Redesigning a nanobody interface for a Halapricum protein

The target is a twin-arginine translocation signal domain-containing protein from Halapricum.

Target sequence: MRRRRFLTGAATGAVVGTAGCIGGEVILTKDEMVPVPPEDGRIFELPSDGDEIEYIARDDRPFSVYVFGSDSALEAYKMYIDEDEETPDDRPSGVDSLSKRTVMLRGSPDELHEASTENKGREPLNVDGTGYLVLDNSNYESDPSANDERLTVQLTLKVVSSTLPI

Starting nanobody, numbered sequentially along the chain: QVQLQESGGGLVQPGGSLRLSCAASGGLRFSRRASWVRQAPGEGREWVSSIYWRSGRTFYADSVKGRFTIARDNVKNTLYLLMDSLKSDDTAVYYCAKIEVGYYDGPDIHWGQGTQVTVSS

This is the structural model for those sequences.
């Protein structure tokens, strides 16, 4: 069984929250291009000790981002989009403030479609235990015709652990 | 230890047709989503087509729409790709894959061994 990894600081560089202005430590960082085929989703596990989240997700095509706050919500999502025989009737909508459809940043077909945390800043993650960020290119809650092409999403994601005494 | 085995590749003239098969065995059964992916010499892998095993819904890359047909046979535990109106640009090694929705960094993908398709006069 794993001991508290954040307390030991075993990884070089990636685990240390150096700025320390507010006592937070960045415990997850992603800055990558993420392929998402049609009718698919890509899932990022959010550390269970994360307190704040910041993300920006962009592509030339519209898509959705969900943050699910439980394993059962994520499993329901997977079952729905994989057309599993045991798919539950109810579909979790995700955390309201963090789950959203992209908006077009500009008017032409060459404009980017973006979803992000409020003002591209940090927001409370407010999830008990492990959360999940999903880059969704399926018809989970959107018009099927809107997600018929492959995405390559530019994702910037950070999760911060608070060191507050409570 | 081969769990996915492709067959049906070969040399064909432009405009010709081929039927690829991918048999699953060794305890592996097709379920959820199954796909064909191809790789031309000196290029990265390119998604070609997918099928949902239960519903039979199909999806195609733009480069093959109208020419290729993906199909499944649950009794034979076999995935198919019917390729018509073949062009030189279709020359590649074709792989079948059992791909699931999963963690970006992590999900196991079951890949076949690949079968060569060559379109030339």
């Amino acid at each position: 069984m794993r001991r508290r990894r954040f307390l030991t600081g075993a990884a070089t560089g990636a685990v240390v929250g150096t700025a320390g202005c507010i006592g937070g430590e960045v415990i997850l960082t992603k800055d990558e291009m993420v392929p998402v085929p049609p009718e698919d989703g890509r899932i990022f596990e959010l550390p269970s000790d994360g307190d704040e989240i910041e993300y920006i997700a962009r592509d030339d095509r519209p898509f959705s981002v969900y943050v699910f706050g439980s394993d059962s919500a994520l499993e329901a999502y997977k079952m729905y989009i994989d057309e599993d025989e045991e798919t539950p009737d109810d579909r979790p909508s995700g955390v309201d403030s963090l789950s959203k459809r992209t908006v077009m940043l500009r008017g032409s077909p060459d404009e980017l479609h973006e979803a992000s945390t409020e003002n591209k800043g940090r927001e409370p993650l407010n999830v008990d235990g492990t959360g999940y960020l999903v880059l969704d290119n399926s018809n989970y809650e959107s018009d099927p015709s809107a997600n018929d092409e492959r995405l390559t999403v530019q994702l910037t994601l950070k999760v911060v652990s608070s060191t507050l005494p409570i | 230890q081969v769990q996915l085995q492709e067959s049906g590749g070969g040399l064909v003239q432009p405009g010709g047709s081929l039927r690829l098969s991918c048999a699953a065995s060794g305890g592996l059964r097709f379920s959820r989503r199954a796909s064909w992916v191809r790789q031309a010499p000196g290029e990265g892998r390119e998604w070609v087509s997918s099928i949902y095993w239960r519903s039979g819904r199909t999806f195609y890359a733009d480069s093959v729409k109208g020419r290729f047909t993906i199909a499944r046979d649950n009794v034979k535990n076999t995935l198919y790709l019917l390729m018509d109106s073949l062009k030189s640009d279709d020359t590649a090694v074709y792989y079948c894959a059992k791909i699931e929705v999963g963690y970006y960094d992590g999900p196991d993908i079951h890949w076949g061994q690949g079968t060569q398709v060559t379109v030339s006069s």

All structures and binding effects here are computed rather than measured, and may be mistaken.

The first trial, Y52R/R54H/F59R, raises predicted affinity. All three replacements lie in CDR2, facing acidic target loops. Arg52 keeps the tyrosine's hydrogen bond to the target's Ile81 backbone and adds salt bridges to Glu39 and Glu83. Arg59 also pairs with target Glu39, where phenylalanine only packed, and His54 lies against target Asp84 as well as Glu85. Better charge pairing plausibly helps, though no replacement is isolated. This becomes the current lead.

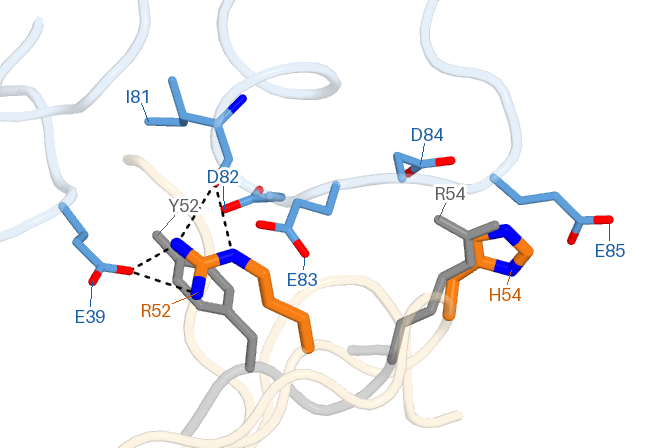
Y52R/R54H beside target Glu39 and Ile81 through Glu85, with old side chains gray, new ones orange and target residues blue. These views use one predicted model apiece and draw its polar contacts as dashes; the text goes by what most predictions agree on, which may be fewer bonds.

With R57G/D105G, the modelled interaction gets much weaker. Glycine cannot make the salt bridges from binder Arg57 to target Glu39 and Glu83, while Asp105, in CDR3, has no steady contact to lose. The arginine is the likelier cause, but the variant has no reliable pose to inspect.

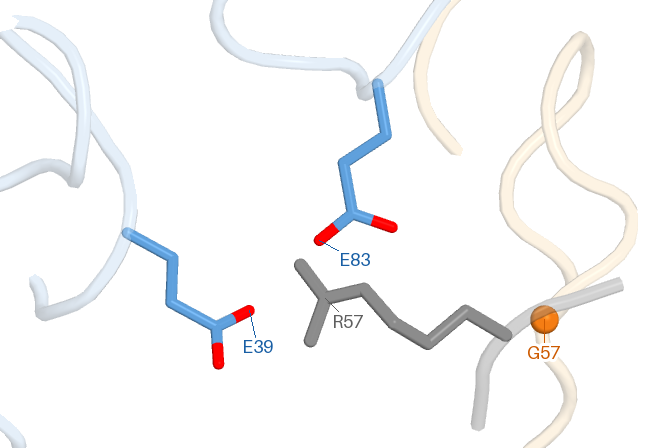
R57G with target Glu39 and Glu83.

R33K/R52Y/D105T comes out far behind in the prediction. In the current lead, Arg33 of CDR1 pairs with target Asp82 and hydrogen bonds to the Glu39 and Ile81 backbones. Lysine keeps the charge with fewer donor groups, and Tyr52 gives up two salt bridges. With binder Asp105 also changed and the placement uncertain, the cause stays open.

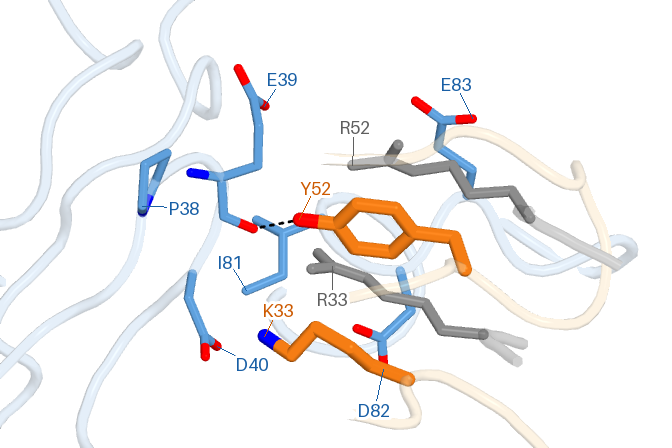
R33K/R52Y near target Glu39, Asp40, Ile81, Asp82 and Glu83.

For R57S/Y104K/D105L, predicted affinity falls steeply. Serine lacks the reach and charge of binder Arg57, and lysine removes the Tyr104 ring that rests on target Phe44. Either could matter, as could losing binder Asp105 again, and no dependable complex emerges.

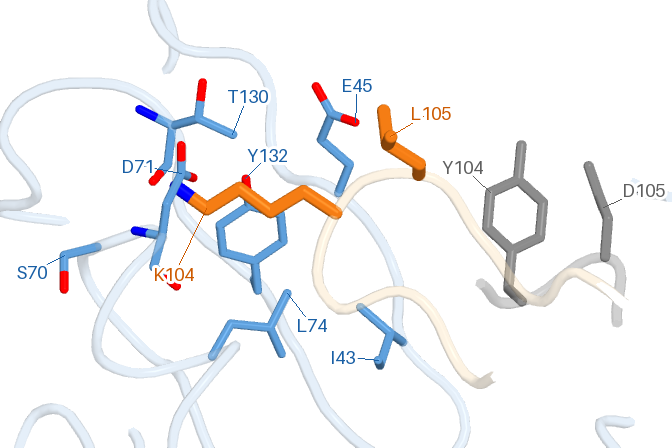
Y104K/D105L laid onto the current lead's pose, near target Ile43, Glu45, Asp71 and Tyr132.

G102S/D105S greatly weakens the modelled interaction. Binder Gly102 makes a main-chain hydrogen bond with Ile43 in a target strand, and serine might disturb that geometry, although the variant cannot be placed with confidence. Every setback so far also replaces binder Asp105, so it may have a role its contacts do not reveal.

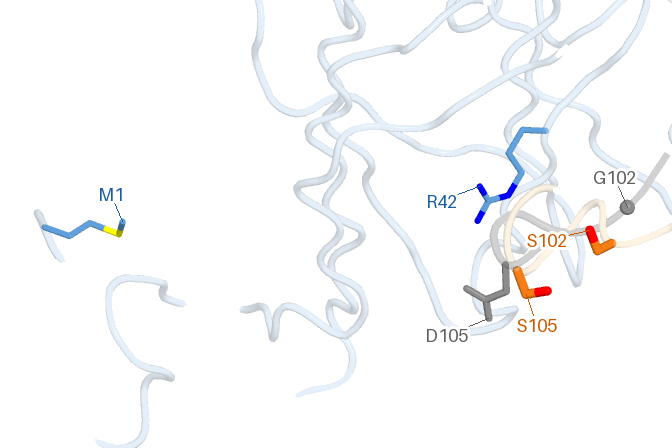
G102S/D105S with target Met1 and Arg42.

The next trial, R32N/R59M/V101K, sharply lowers predicted affinity. It removes the charges that pair binder Arg32 with target Glu75 and Asp84, and binder Arg59 with target Glu39. It also puts a lysine where Val101 touches Lys78 and Ile81 of the target helix, inviting repulsion. Without a trustworthy pose, these remain inferences.

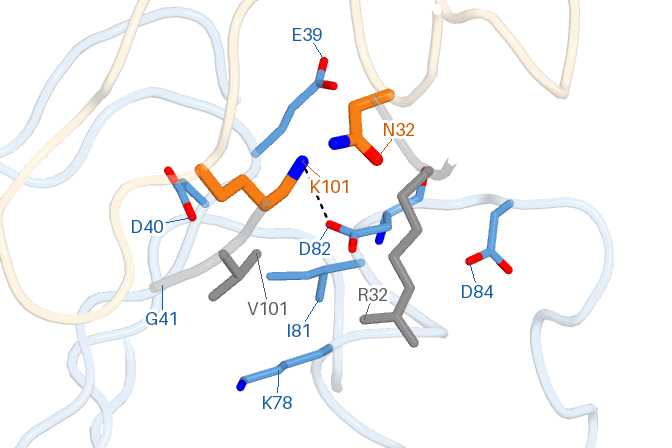
R32N/V101K near target Asp40, Lys78, Ile81, Asp82 and Asp84.

R59I alone comes out ahead in the prediction. Isoleucine surrenders the salbridge-forming charge opposite target Glu39 but packs against both that residue and Pro38. The pose shifts, binder Arg33 gains a salt bridge to target Asp40, and binder Arg52 reaches the Glu39 backbone. Nonpolar packing beside the proline seems worth more than another charge near Glu39, and Ile59 is carried forward.

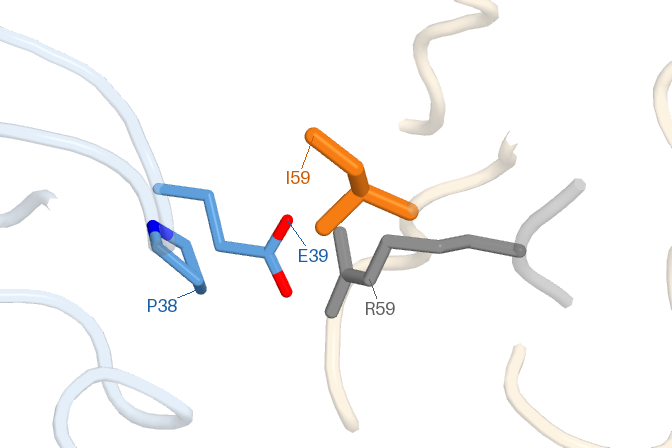
R59I with target Pro38 and Glu39.

With R52L/G102A, the modelled interaction gets stronger. Leucine loses the arginine's salt bridges and hydrogen bonds while still resting on target Asp82 and Glu83. Ala102 only grazes target Ile43, where glycine, in the shifted pose, bonded to the target's Gly41 backbone. The contacts, mostly losses, do not explain the gain. Both replacements enter the current lead.

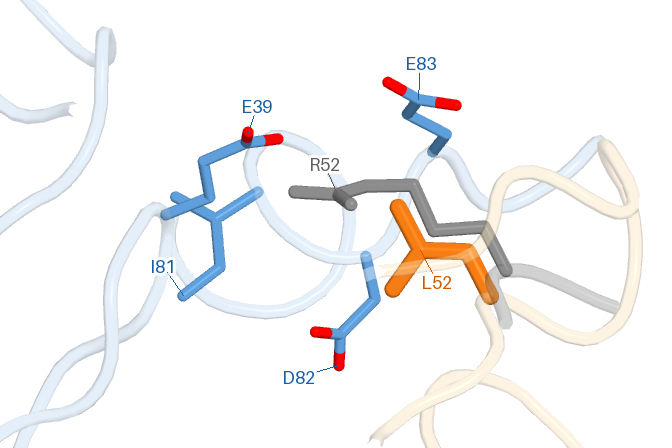
R52L with target Glu39, Ile81, Asp82 and Glu83.

Predicted affinity falls a long way with H54R/Y103S. In the current lead, His54 leans on target Glu85, and Tyr103 merely brushes target Arg42 and Ile43. Such modest contacts hardly account for a variant with no well-defined placement.

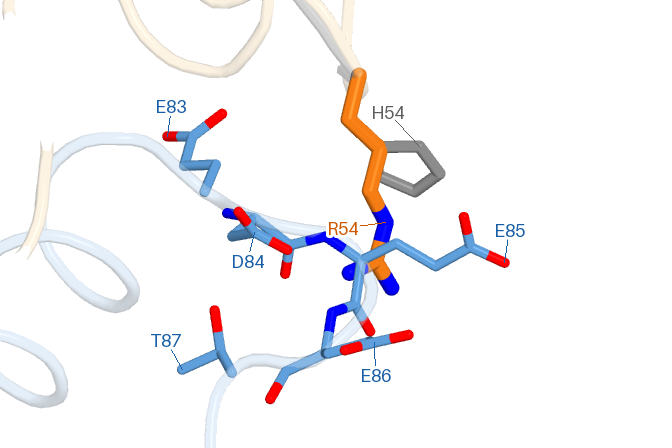
H54R superimposed on the current lead's pose, beside target Glu83 through Thr87.

H54R/E100H/Y103S also finishes far behind in the prediction. The additional replacement removes a CDR3 acid that has no steady target partner. Histidine there does not rescue the other two replacements, and the pose is again uncertain.

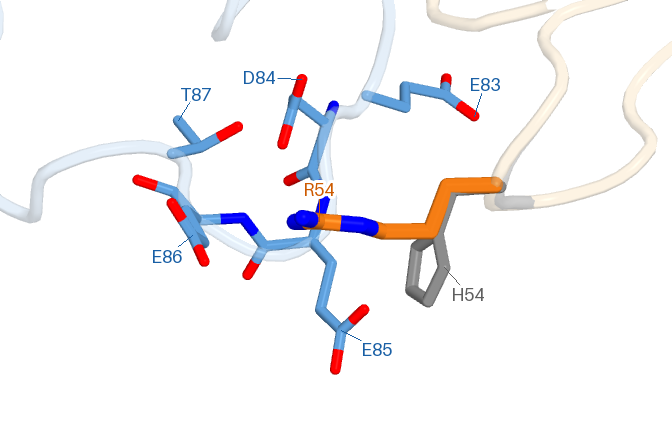
H54R laid onto the current lead's pose, with target Glu83, Asp84 and Glu85.

S55R/A102L/Y103Q weakens the modelled interaction. Binder Ser55 hydrogen bonds to target Glu83, whereas arginine only lies against it, despite the complementary charge. Leu102 and Gln103 make glancing contacts with target Arg42 and Ile43, respectively. The variant appears to trade a well-placed hydrogen bond for very little.

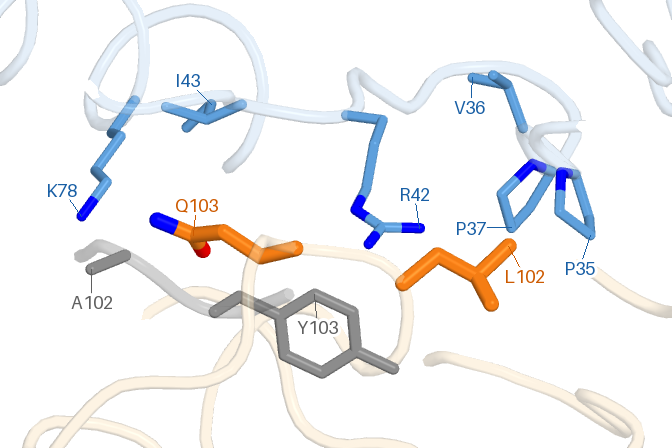
A102L/Y103Q near target Arg42 and Ile43, with the old binder laid onto the new pose.

For L52I/S55H/A102I, predicted affinity drops heavily. The binder loses the Ser55 hydroxyl that bonds to target Glu83 and gains two side chains that branch close to the backbone, at 52 and 102. Crowding is conceivable, but there is no reliable structure to confirm it.

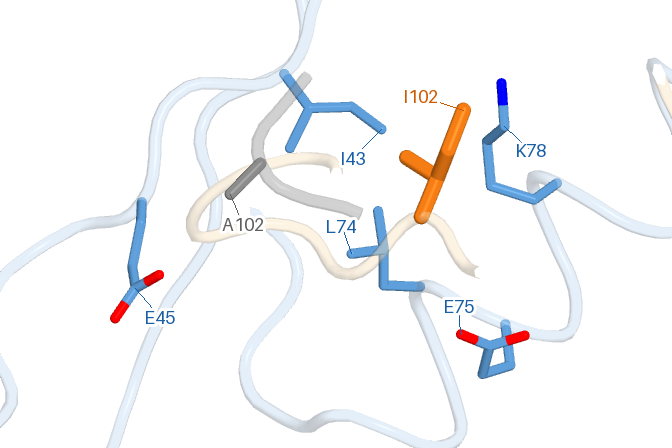
A102I overlaid on the current lead's pose, near target Ile43, Leu74 and Lys78.

R32G/L52N/Y104H leaves the modelled interaction much weaker. Glycine deletes Arg32's salt bridges to target Glu75 and Asp84, asparagine makes binder position 52 polar, and histidine shrinks the ring that contacts target Val34 and Phe44. All three binder loops change, no convincing pose results, and their contributions cannot be separated.

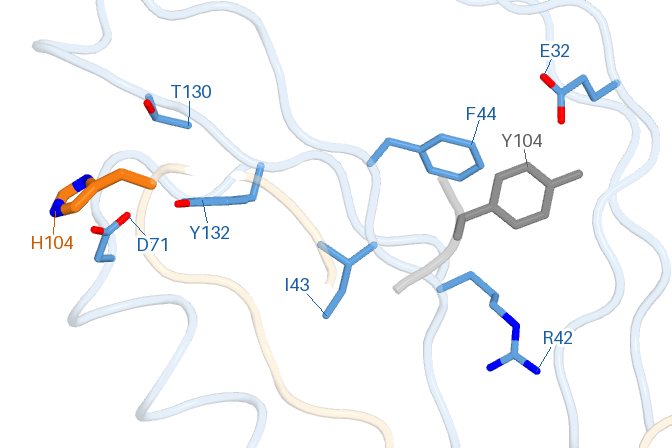
Y104H laid onto the current lead's pose, near target Arg42, Ile43 and Phe44.

With I99G/E100H/Y103S, predicted affinity rises. Where glutamate had no steady partner, binder His100 hydrogen bonds to target Asp40 and Asp82 and packs against Lys78 and Ile81. Ser103 exchanges the tyrosine's light touch for a hydrogen bond to the target's Ile43 backbone, and the pose shifts. Binder position 99 makes no steady contact before or after, but glycine may let CDR3 rearrange. E100H/Y103S fared badly alongside H54R, so context seems to matter. All three replacements join the current lead.

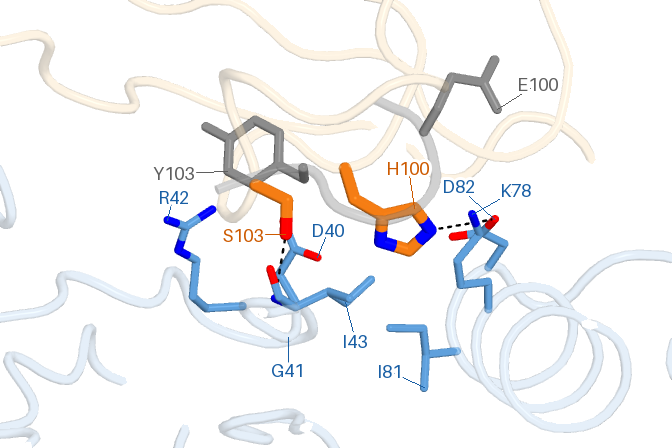
E100H/Y103S with target Asp40, Ile43, Lys78, Ile81 and Asp82.

L52N/I59L comes out behind in the prediction. Leu59 touches target Pro38 and Glu39 just as isoleucine does, while Asn52 swaps packing for a hydrogen bond to the target's Asp82 backbone. Some contacts appear elsewhere, but binder Ser55 loses target Glu83, and binder His100 loses its bond to target Asp40. Those losses may outweigh the gains.

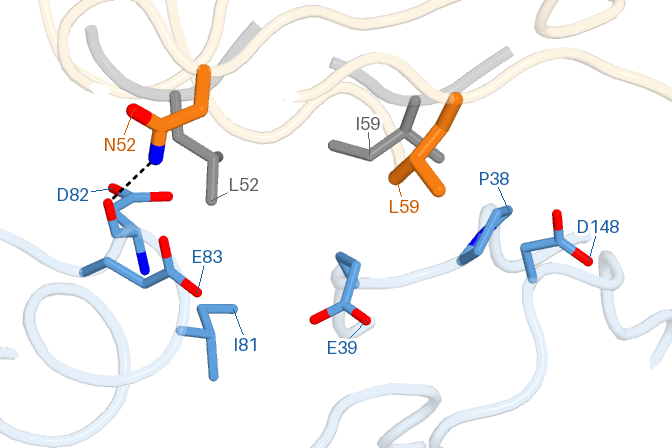
L52N/I59L with target Pro38, Glu39, Asp82 and Glu83.

H54R alone leaves predicted affinity about unchanged. The side chain moves its packing from target Glu85 to Asp84 without forming a salt bridge. Arginine is tolerated in this background, which cautions against blaming it alone for the earlier setbacks. The current lead keeps His54.

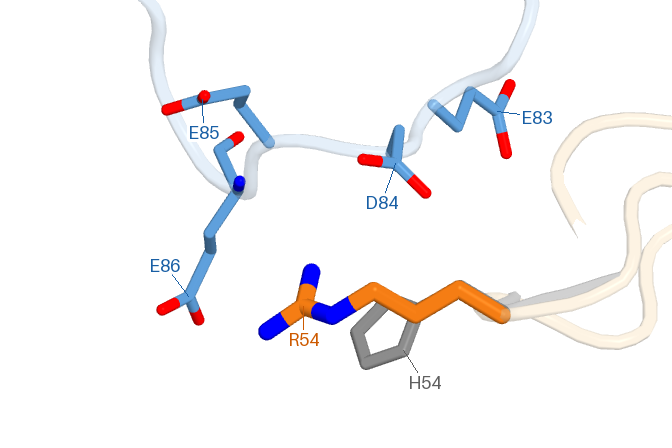
H54R with target Glu83 through Glu86.

R33N comes out roughly level in the prediction. Arginine's salt bridge to target Asp82 and its bonds to the Glu39 and Ile81 backbones give way to faint contacts. Binder His100 trades its hydrogen bond to target Asp40 for more packing, and the binder's Val101 backbone bonds to Asp40 instead, perhaps compensating. Even a well-connected residue can be replaceable, though Arg33 stays.

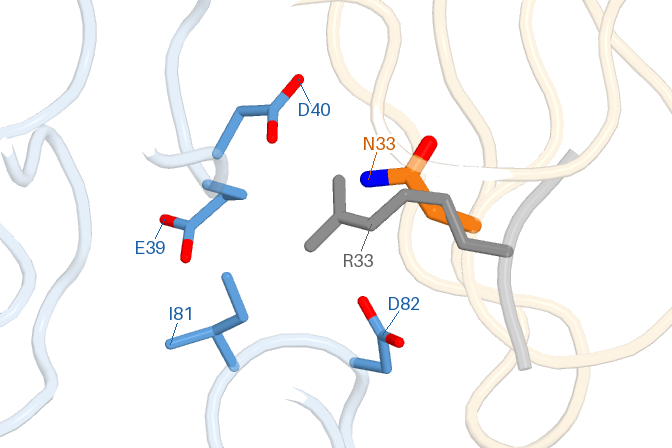
R33N with target Glu39, Asp40, Ile81 and Asp82.

With H54I/S103K, the modelled interaction gets weaker. Ile54 preserves the contact with target Glu85, but Lys103 loses serine's bond to the target's Ile43 backbone and sits against the like-charged Arg42. Binder Arg32 also exchanges its salt bridge from target Asp82 to Asp84 and loses some packing. The lysine is the likelier problem, though it is not tested alone.

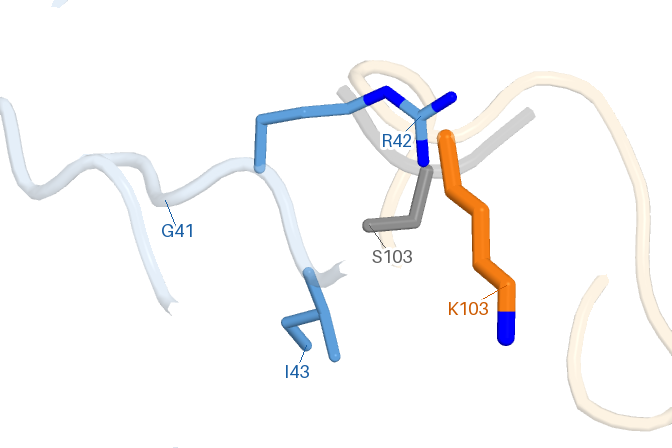
S103K with target Gly41, Arg42 and Ile43.

The best design overall carries Y52L/R54H/F59I/I99G/E100H/G102A/Y103S. It comes out far ahead of the start in the prediction, with a confidently modelled interface.

Final sequence: QVQLQESGGGLVQPGGSLRLSCAASGGLRFSRRASWVRQAPGEGREWVSSILWHSGRTIYADSVKGRFTIARDNVKNTLYLLMDSLKSDDTAVYYCAKGHVASYDGPDIHWGQGTQVTVSS

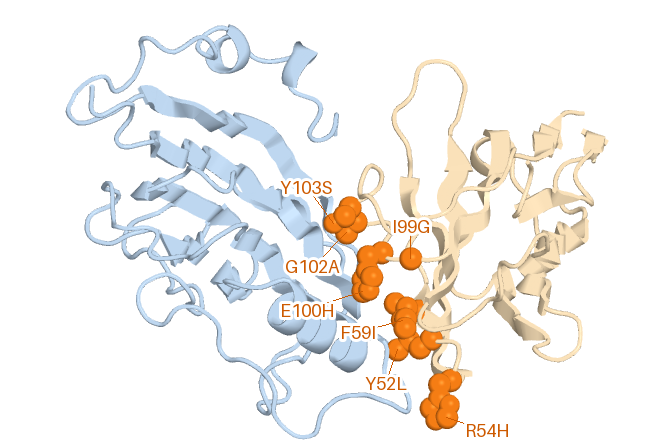
The final complex, with the target pale blue, the binder pale orange and side chains that differ from the start as orange spheres.

Against this largely acidic site, the predictions favor selectively placed positive charge. Binder Arg32 pairs with target Glu75 and Asp82, and binder Arg57 with target Glu39 and Glu83. Every variant lacking either falls far behind, although always with other replacements present. Between those anchors, nonpolar packing is favored: Leu52 against target Asp82 and Glu83, and Ile59 against target Pro38 and Glu39. Compact hydrogen-bonding groups complete the interface, with Ser55 meeting target Glu83, His100 bridging target Asp40 and Asp82, and Ser103 reaching the target's Ile43 backbone, accompanied by small residues at binder positions 99 and 102. Binder positions 33 and 54 allow some latitude.

The predictions argue against adding long cations indiscriminately, particularly near target Arg42 and Lys78, which in the final model pair with binder Asp105 and Asp108. On the less certain evidence of combined replacements, they also favor keeping the binder's Tyr104 and Asp105 and avoiding bulk at its positions 55 and 102.